# A minibinder at the helical surface of an Enterobacter helix-turn-helix protein

The binder covers a strip of mostly nonpolar side chains, bordered by loops and charged residues, on a helix-turn-helix domain-containing protein from Enterobacter. All structures here are predictions, and each outcome comes from scoring the modelled interface, not from measurement.

Target sequence: MCIKFTLLKDRETVIKSLTHWIDSNLYRPITVLDVARKSGYSLAYIQRNFRQECGISIGLYIRSRKLEKAAHMLRHTQLSVSDIFTMLGYEEPSTFSDLPPRLDTTLS

Starting binder sequence: PSRDQLILGEAFLILREALAEQLRKHPKRGVSRREVRRKIRRLRRRVRALIAEMLREDGPPDDYFRRFIRIFRAIAN

In silico complex, binder last:
Amino acid sequence: MCIKFTLLKDRETVIKSLTHWIDSNLYRPITVLDVARKSGYSLAYIQRNFRQECGISIGLYIRSRKLEKAAHMLRHTQLSVSDIFTMLGYEEPSTFSDLPPRLDTTLS
Amino acid sequence: PSRDQLILGEAFLILREALAEQLRKHPKRGVSRREVRRKIRRLRRRVRALIAEMLREDGPPDDYFRRFIRIFRAIAN
């Protein structure tokens, strides 16, 4: 009885520590790989355990928490959408965009 | 629908509602309600097009969420 409760608490505690770390780093461009490195476990293992405890993937959790922050900042400040996303670690499109153009393939 | 499709739809609604609230509390001089509505319509069209692209499975692997953020920044400013 106590062993089962202790095991559940230990796993839950690890995942809670990770969510706290994510929440404390939302103003940085953190990745799923960064979270896995912080955990000390393999990506496959921690992703599975995170999904079991939180109901969603690590990547979805990060994006969802950043969306909540962006909405909060919009409601409580006069910051522009662009400034808010820059503060949340989304780089502005630059002269070296990381997305290929699609105009050539869509104009037929 | 995929989880990415659900996220994009939710993201649009959440950010649209928050932006509308910001503009209600802090109206910008020289920006009419018509201009705001026009921006929201453009944003909806672009996000719907992005979701349609995602659902067709016809693009290379892509970060559709990052593309959504880029669209939102360009139109909603």

The 77-residue binder meets this surface mainly through two helices. Helix 1 runs from target Gly55 past Leu60 and Leu67 to Leu74 and Arg75, while helix 3 covers target Val81, Phe85 and Tyr90. Each round mutates the current lead, which is initially the starting design.

## The end of helix 3 and sites along helix 1

Round 1 changes binder Arg73 to Asn, and the variant ranks far lower than the start. Arginine forms a salt bridge with target Glu92 and hydrogen bonds to the backbone of Tyr90 and Glu91. With asparagine, the binder cannot be placed reliably. This short polar side chain probably offers neither arginine's reach nor useful nonpolar packing.

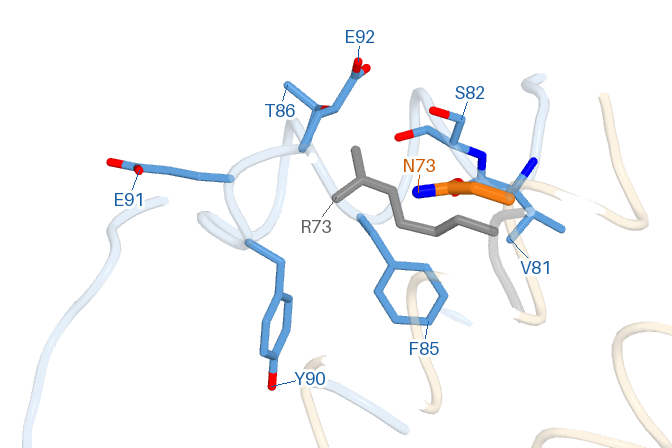
Arg73 to Asn, overlaid on the earlier pose, with the old side chain gray, the new one orange and target residues, including Tyr90, Glu91 and Glu92, blue. These views use one predicted model apiece and draw its polar contacts as dashes; some don't hold up in repeat predictions, and the text doesn't count them.

Round 2 changes binder Leu19 to Ala, and the design is predicted to bind far better. Leucine only grazes target Leu74 and Val81, and alanine keeps a faint contact with Leu74. Elsewhere, binder Asn77 comes to rest against target Ser82. Removing underused bulk may let the helices settle more comfortably. This variant becomes the current lead.

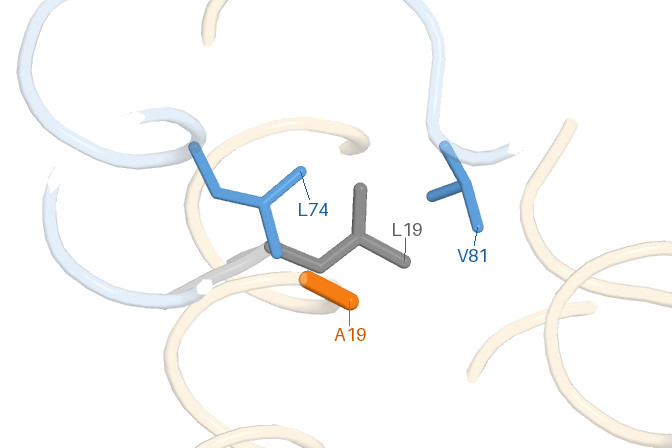
Leu19 to Ala, beside target Leu74 and Val81.

In round 3, binder Arg73 to Met leaves the ranking essentially unchanged, and the lead is retained. Hydrogen bonds to target Thr86 and the Tyr90 and Glu91 backbone give way to packing against Ser82 and Phe85. Methionine's flexible, nonpolar chain may make up for the lost polar contacts.

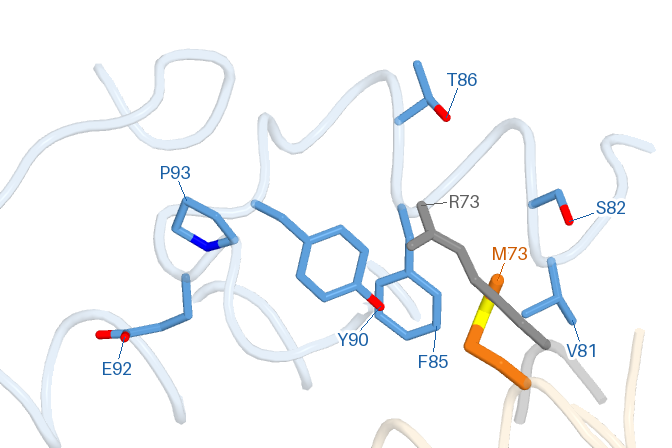
Arg73 to Met, among target residues including Ser82, Phe85, Thr86 and Glu92.

Round 4 combines binder Ile7 to Thr with Ala76 to Glu, and the predicted effect is strongly negative. Position 7 moves from target Leu60 to Ile56. Where alanine only brushes target Val81, glutamate lies against Ser80 and Val81 and bonds to the Val81 and Ser82 backbone, while binder Asn77 loses its hold on Ser82. Lost nonpolar packing or a partly buried charge could be responsible, but the mutations are not tested separately.

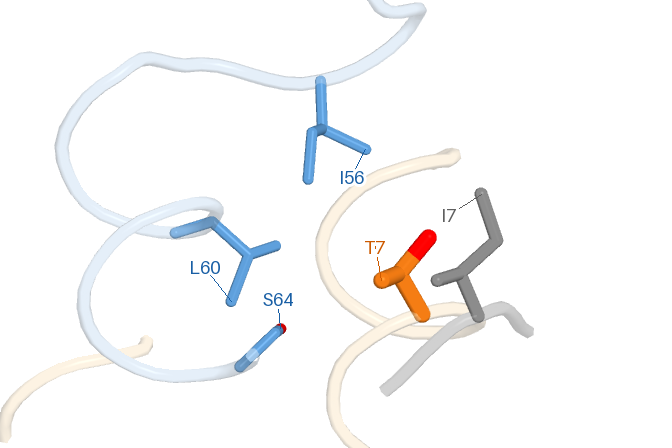
Ile7 to Thr, with target Ile56, Leu60 and Ser64.

Round 5 tests binder Arg73 to Glu, which is inferior to the current lead by the score. Arginine's hydrogen bonds disappear, glutamate scarcely reaches target Val81 and Ser82, and the binder shifts. Since methionine is tolerated, the cost may come from placing a negative charge near target Glu91 and Glu92.

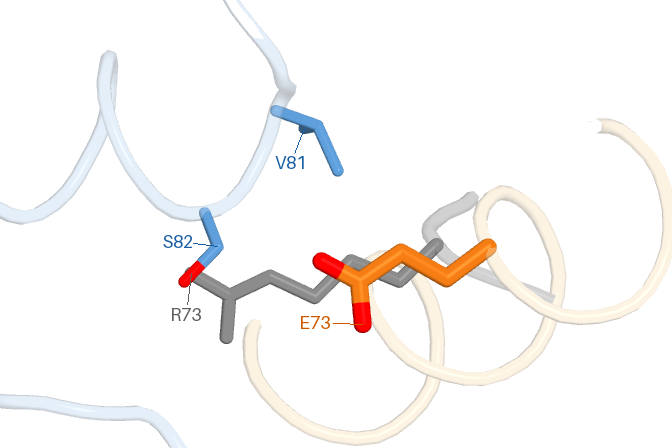
Arg73 to Glu near target Val81 and Ser82, with the old binder overlaid on the new pose.

Round 6 pairs binder Leu15 to Tyr with Arg73 to Asn, and the variant is predicted to bind far worse. In the lead, Leu15 sits among target Ala70, Ala71, Leu74 and Phe85, whereas the variant has no dependable binding arrangement. Tyrosine may crowd that site, but Asn73 alone has a similar effect in round 1, so tyrosine's share is unknown.

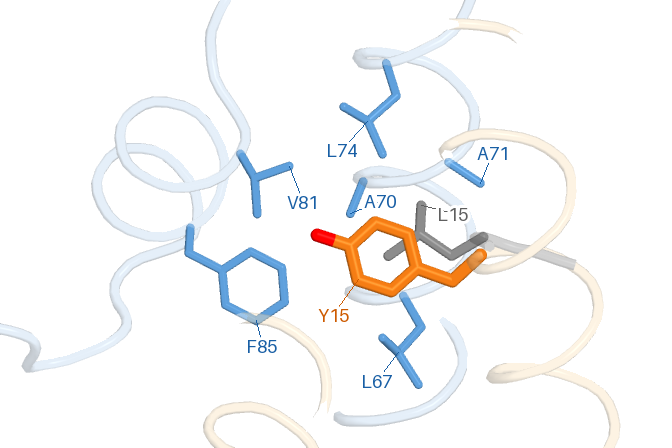
Leu15 to Tyr, amid target residues including Ala70, Ala71, Leu74 and Phe85.

## The target-facing side of helix 1

In round 7, binder Phe12 to Trp ranks far lower than the current lead. Both rings lie against target Leu67, but other contacts rearrange: some form, while binder Asp4, Leu15 and Gln22 lose links to target Ser57, Leu74 and Thr77, respectively. The larger ring may disturb the seating of the whole helix.

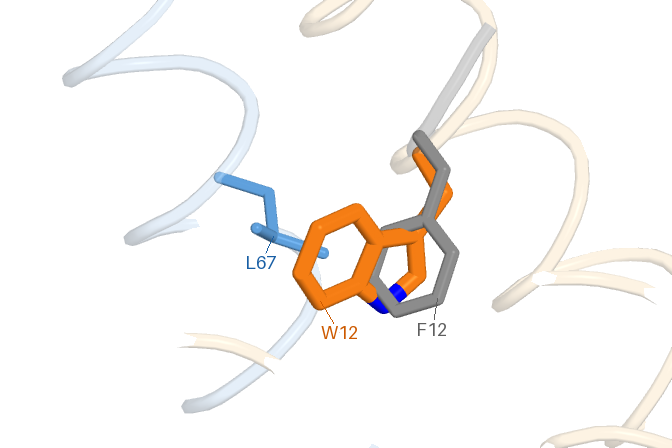
Phe12 to Trp, next to target Leu67.

Round 8 changes binder Asp4 to Glu, with a strongly negative predicted effect. Either acid forms a salt bridge with target Arg51, hydrogen bonds to Ser57 and touches Leu60. Farther away, binder Gln22 gains contact with target Leu74, and binder Phe72 loses target Phe85. The local contacts do not explain so large a drop.

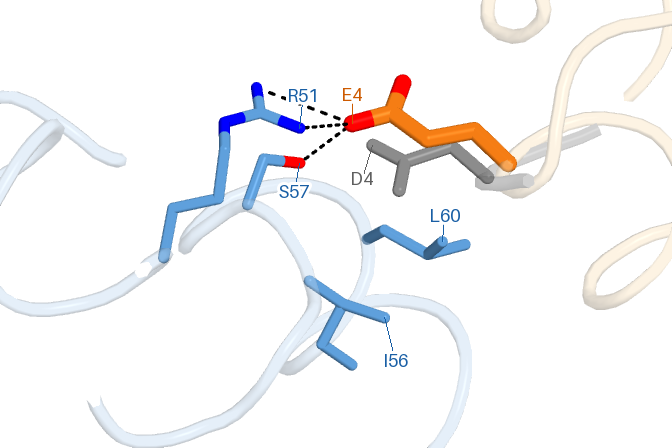
Asp4 to Glu, with target Arg51, Ile56, Ser57 and Leu60.

Round 9 introduces binder Ala18 to Leu, and the result is far inferior by the score. Alanine's methyl group fits against target Ala71, Leu74 and Arg75, while leucine yields no trustworthy model of the complex. The helices probably approach too closely here to admit a larger side chain.

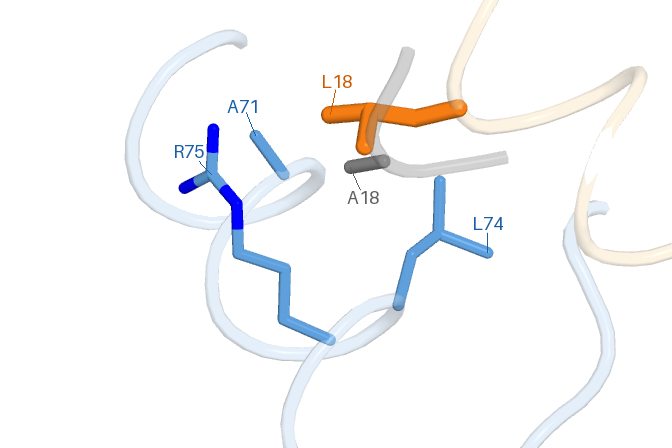
Ala18 to Leu, facing target Ala71, Leu74 and Arg75.

With binder Leu8 to Gln in round 10, the design is predicted to bind far worse. Leucine rests on target Leu60, and with glutamine the binder's placement becomes uncertain. An amide likely suits this nonpolar patch poorly, because it must shed water without finding good hydrogen-bond partners.

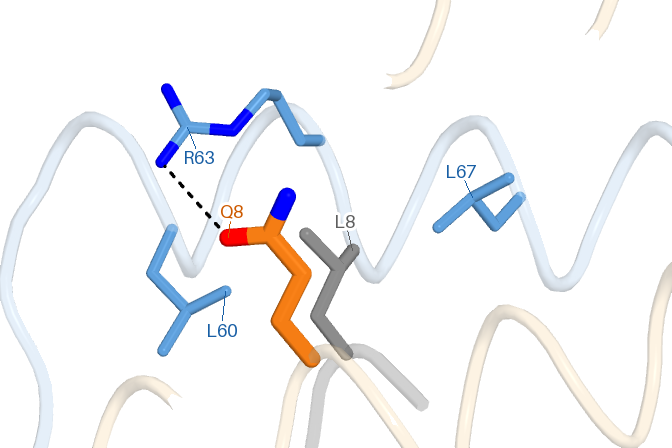
Leu8 to Gln, near target Leu60, Arg63 and Leu67.

Round 11 tests binder Leu8 to Ala, which ranks lower than the lead. Alanine hardly reaches target Leu60, and the binder's hydrogen bonds from Asp4 to target Ser57 and from Gln22 to target Thr77 are lost. Together, the two substitutions suggest that position 8 needs both nonpolar character and sufficient length. The current lead still carries only Leu19 to Ala.

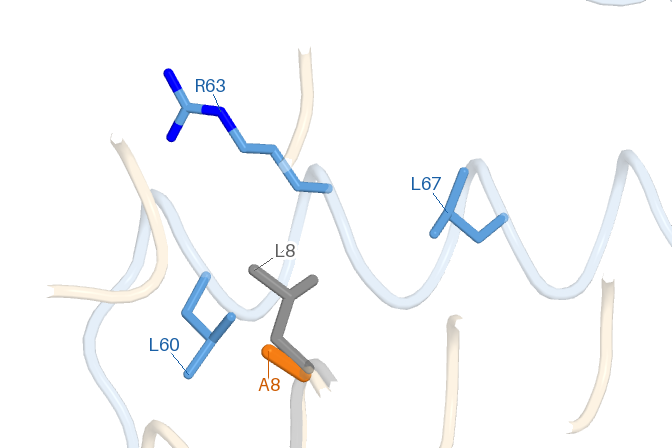
Leu8 to Ala, near target Leu60, Arg63 and Leu67.

## The central patch and its polar margins

Round 12 changes binder Phe72 to Leu, and the predicted effect is positive. Leucine keeps the contacts with target Val81 and Phe85, and binder Arg66 now leans on target Tyr90. A smaller nonpolar side chain may let helix 3 fit more closely. The mutation joins Ala19 in the current lead.

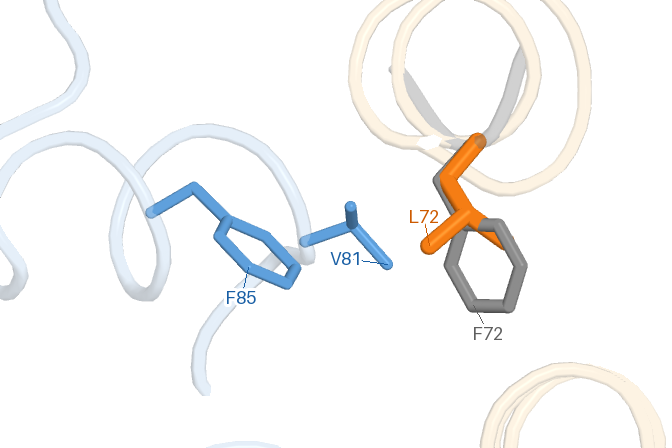
Phe72 to Leu, beside target Val81 and Phe85.

In round 13, binder Phe65 to Asp is far inferior to the new lead by the score. The phenyl ring contacts target Arg63, Leu67 and Tyr90, whereas aspartate makes no consistent contact and the binder adopts a different pose. The ring appears to anchor helix 3 in a way that a small, charged group cannot.

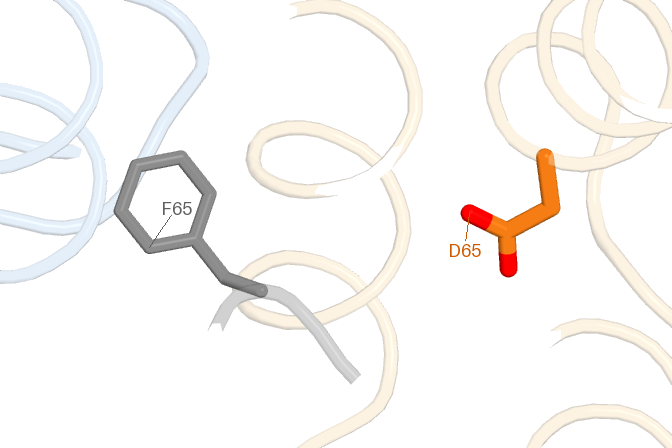
Phe65 to Asp, with the old binder overlaid on the new pose and no target residue near enough to draw.

Round 14 applies binder Asp4 to Glu to the lead containing Leu72, and the predicted effect is neutral. Contacts with target Arg51, Ser57 and Leu60 persist, with an added hydrogen bond to the Ser57 backbone. The contrast with round 8 suggests that even a conservative mutation depends on the rest of the design. Asp4 stays.

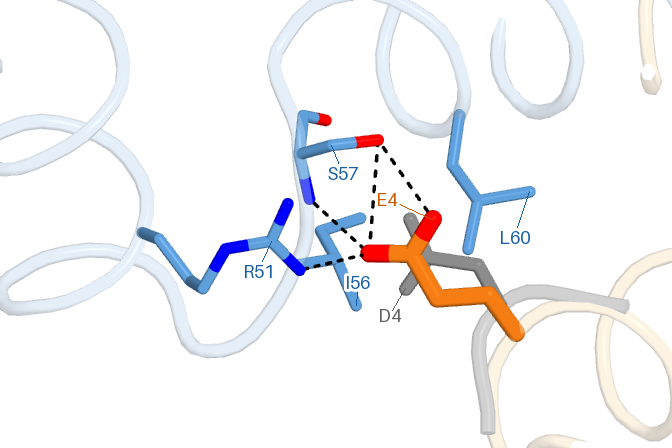
Asp4 to Glu, alongside target Arg51, Ile56, Ser57 and Leu60.

Round 15 tests binder Arg73 to Val, which ranks about level with the lead and is not kept. Valine gives up the hydrogen bonds to target Thr86, Tyr90 and Glu91 and sits against Val81. As with methionine, nonpolar packing seems an adequate substitute for arginine's polar network.

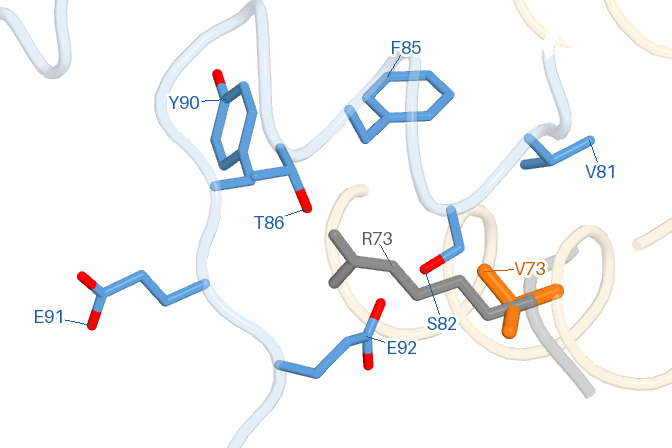
Arg73 to Val, among target residues including Val81, Thr86, Tyr90 and Glu91.

Round 16 changes binder Asn77 to Asp, and the design is predicted to bind about equally well. Both side chains are similar in shape, and both residues bond to the backbone of target Val81 and Ser82. Aspartate adds a hydrogen bond to the Ser82 side chain, perhaps offset by the loss of one between binder Arg73 and target Thr86. The lead keeps Asn77.

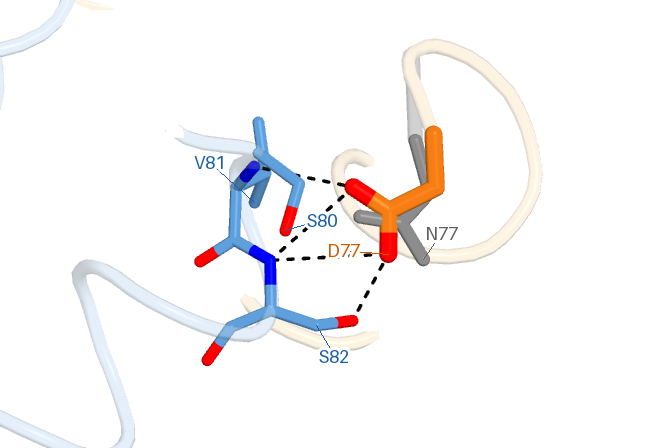
Asn77 to Asp, with target Ser80, Val81 and Ser82.

Round 17 combines binder Arg3 to Lys with Phe12 to Ile, and the variant is predicted to bind worse. Lysine lacks arginine's hydrogen bond to the target Gly55 backbone, and isoleucine only skims target Leu67, where phenylalanine packs. Both mutations preserve chemical class but loosen a contact, and either could account for the decline.

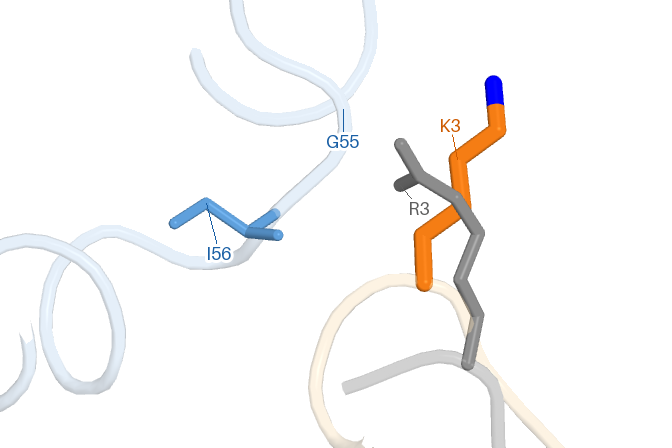
Arg3 to Lys, near target Gly55 and Ile56.

Round 18 combines binder Leu15 to Val with Arg66 to Leu, and the variant is superior by the score. Position 15 exchanges target Ala70, Ala71, Leu74 and Phe85 for Leu67, which binder Ala11 now also contacts. Leu66 preserves the packing against target Tyr90 without a charge. A closer fit around Leu67 or a more nonpolar partner for Tyr90 may help, though neither mutation is isolated. Both are carried forward.

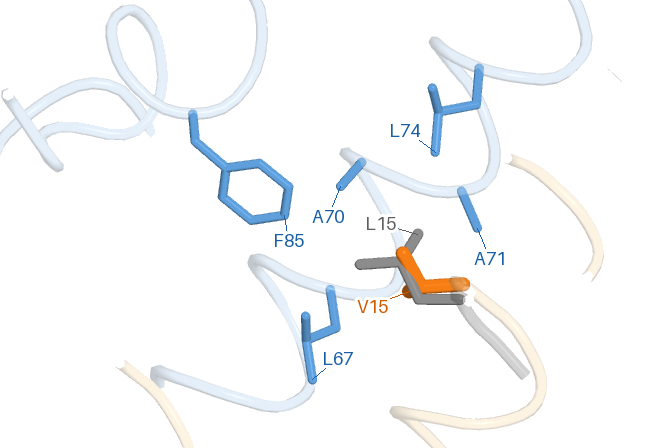
Leu15 to Val, with target Leu67, Ala70, Ala71, Leu74 and Phe85.

## The interface as a whole

The best design overall comes from round 18 and carries Leu15 to Val, Leu19 to Ala, Arg66 to Leu and Phe72 to Leu. It is predicted to bind far better than the start, and its interface is modelled with confidence.

Final binder sequence: PSRDQLILGEAFLIVREAAAEQLRKHPKRGVSRREVRRKIRRLRRRVRALIAEMLREDGPPDDYFLRFIRILRAIAN

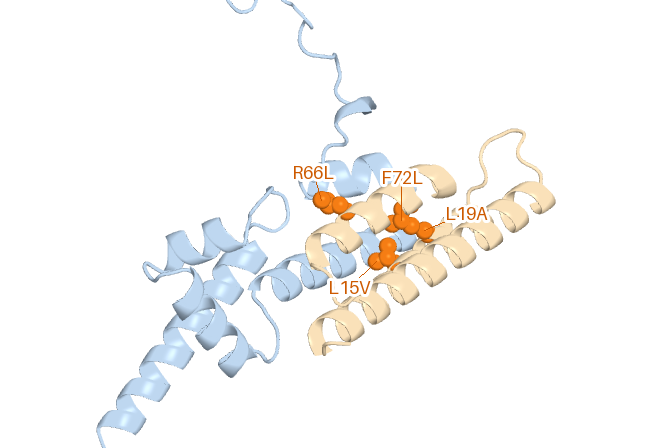
The final complex, with the target pale blue, the binder pale orange and side chains that differ from the start as orange spheres.

The predictions favor a continuous nonpolar binder face. Ile7 and Leu8 cover target Leu60, while binder Ala11, Phe12, Val15 and Phe68 surround target Leu67. Binder Phe65 bridges target Leu67 and Tyr90, and binder Leu66, Ile69 and Leu72 extend the cover over target Tyr90, Phe85 and Val81. Size matters within this face: the preferred residues are alanine at 18 and 19, leucine at 8 and 72, and phenylalanine at 12 and 65.

At the margins, the favored models use polar side chains. Binder Asp4 and Asp62 pair with target Arg51 and Arg63, respectively, and binder Arg3, Gln22 and Asn77 bond to the target backbone. Position 77 also accepts aspartate, and position 73 accepts arginine, methionine or valine. The predictions argue against extra bulk at binder positions 12 and 18, a polar or very short side chain at 8, aspartate in place of the ring at 65, and asparagine or glutamate at 73.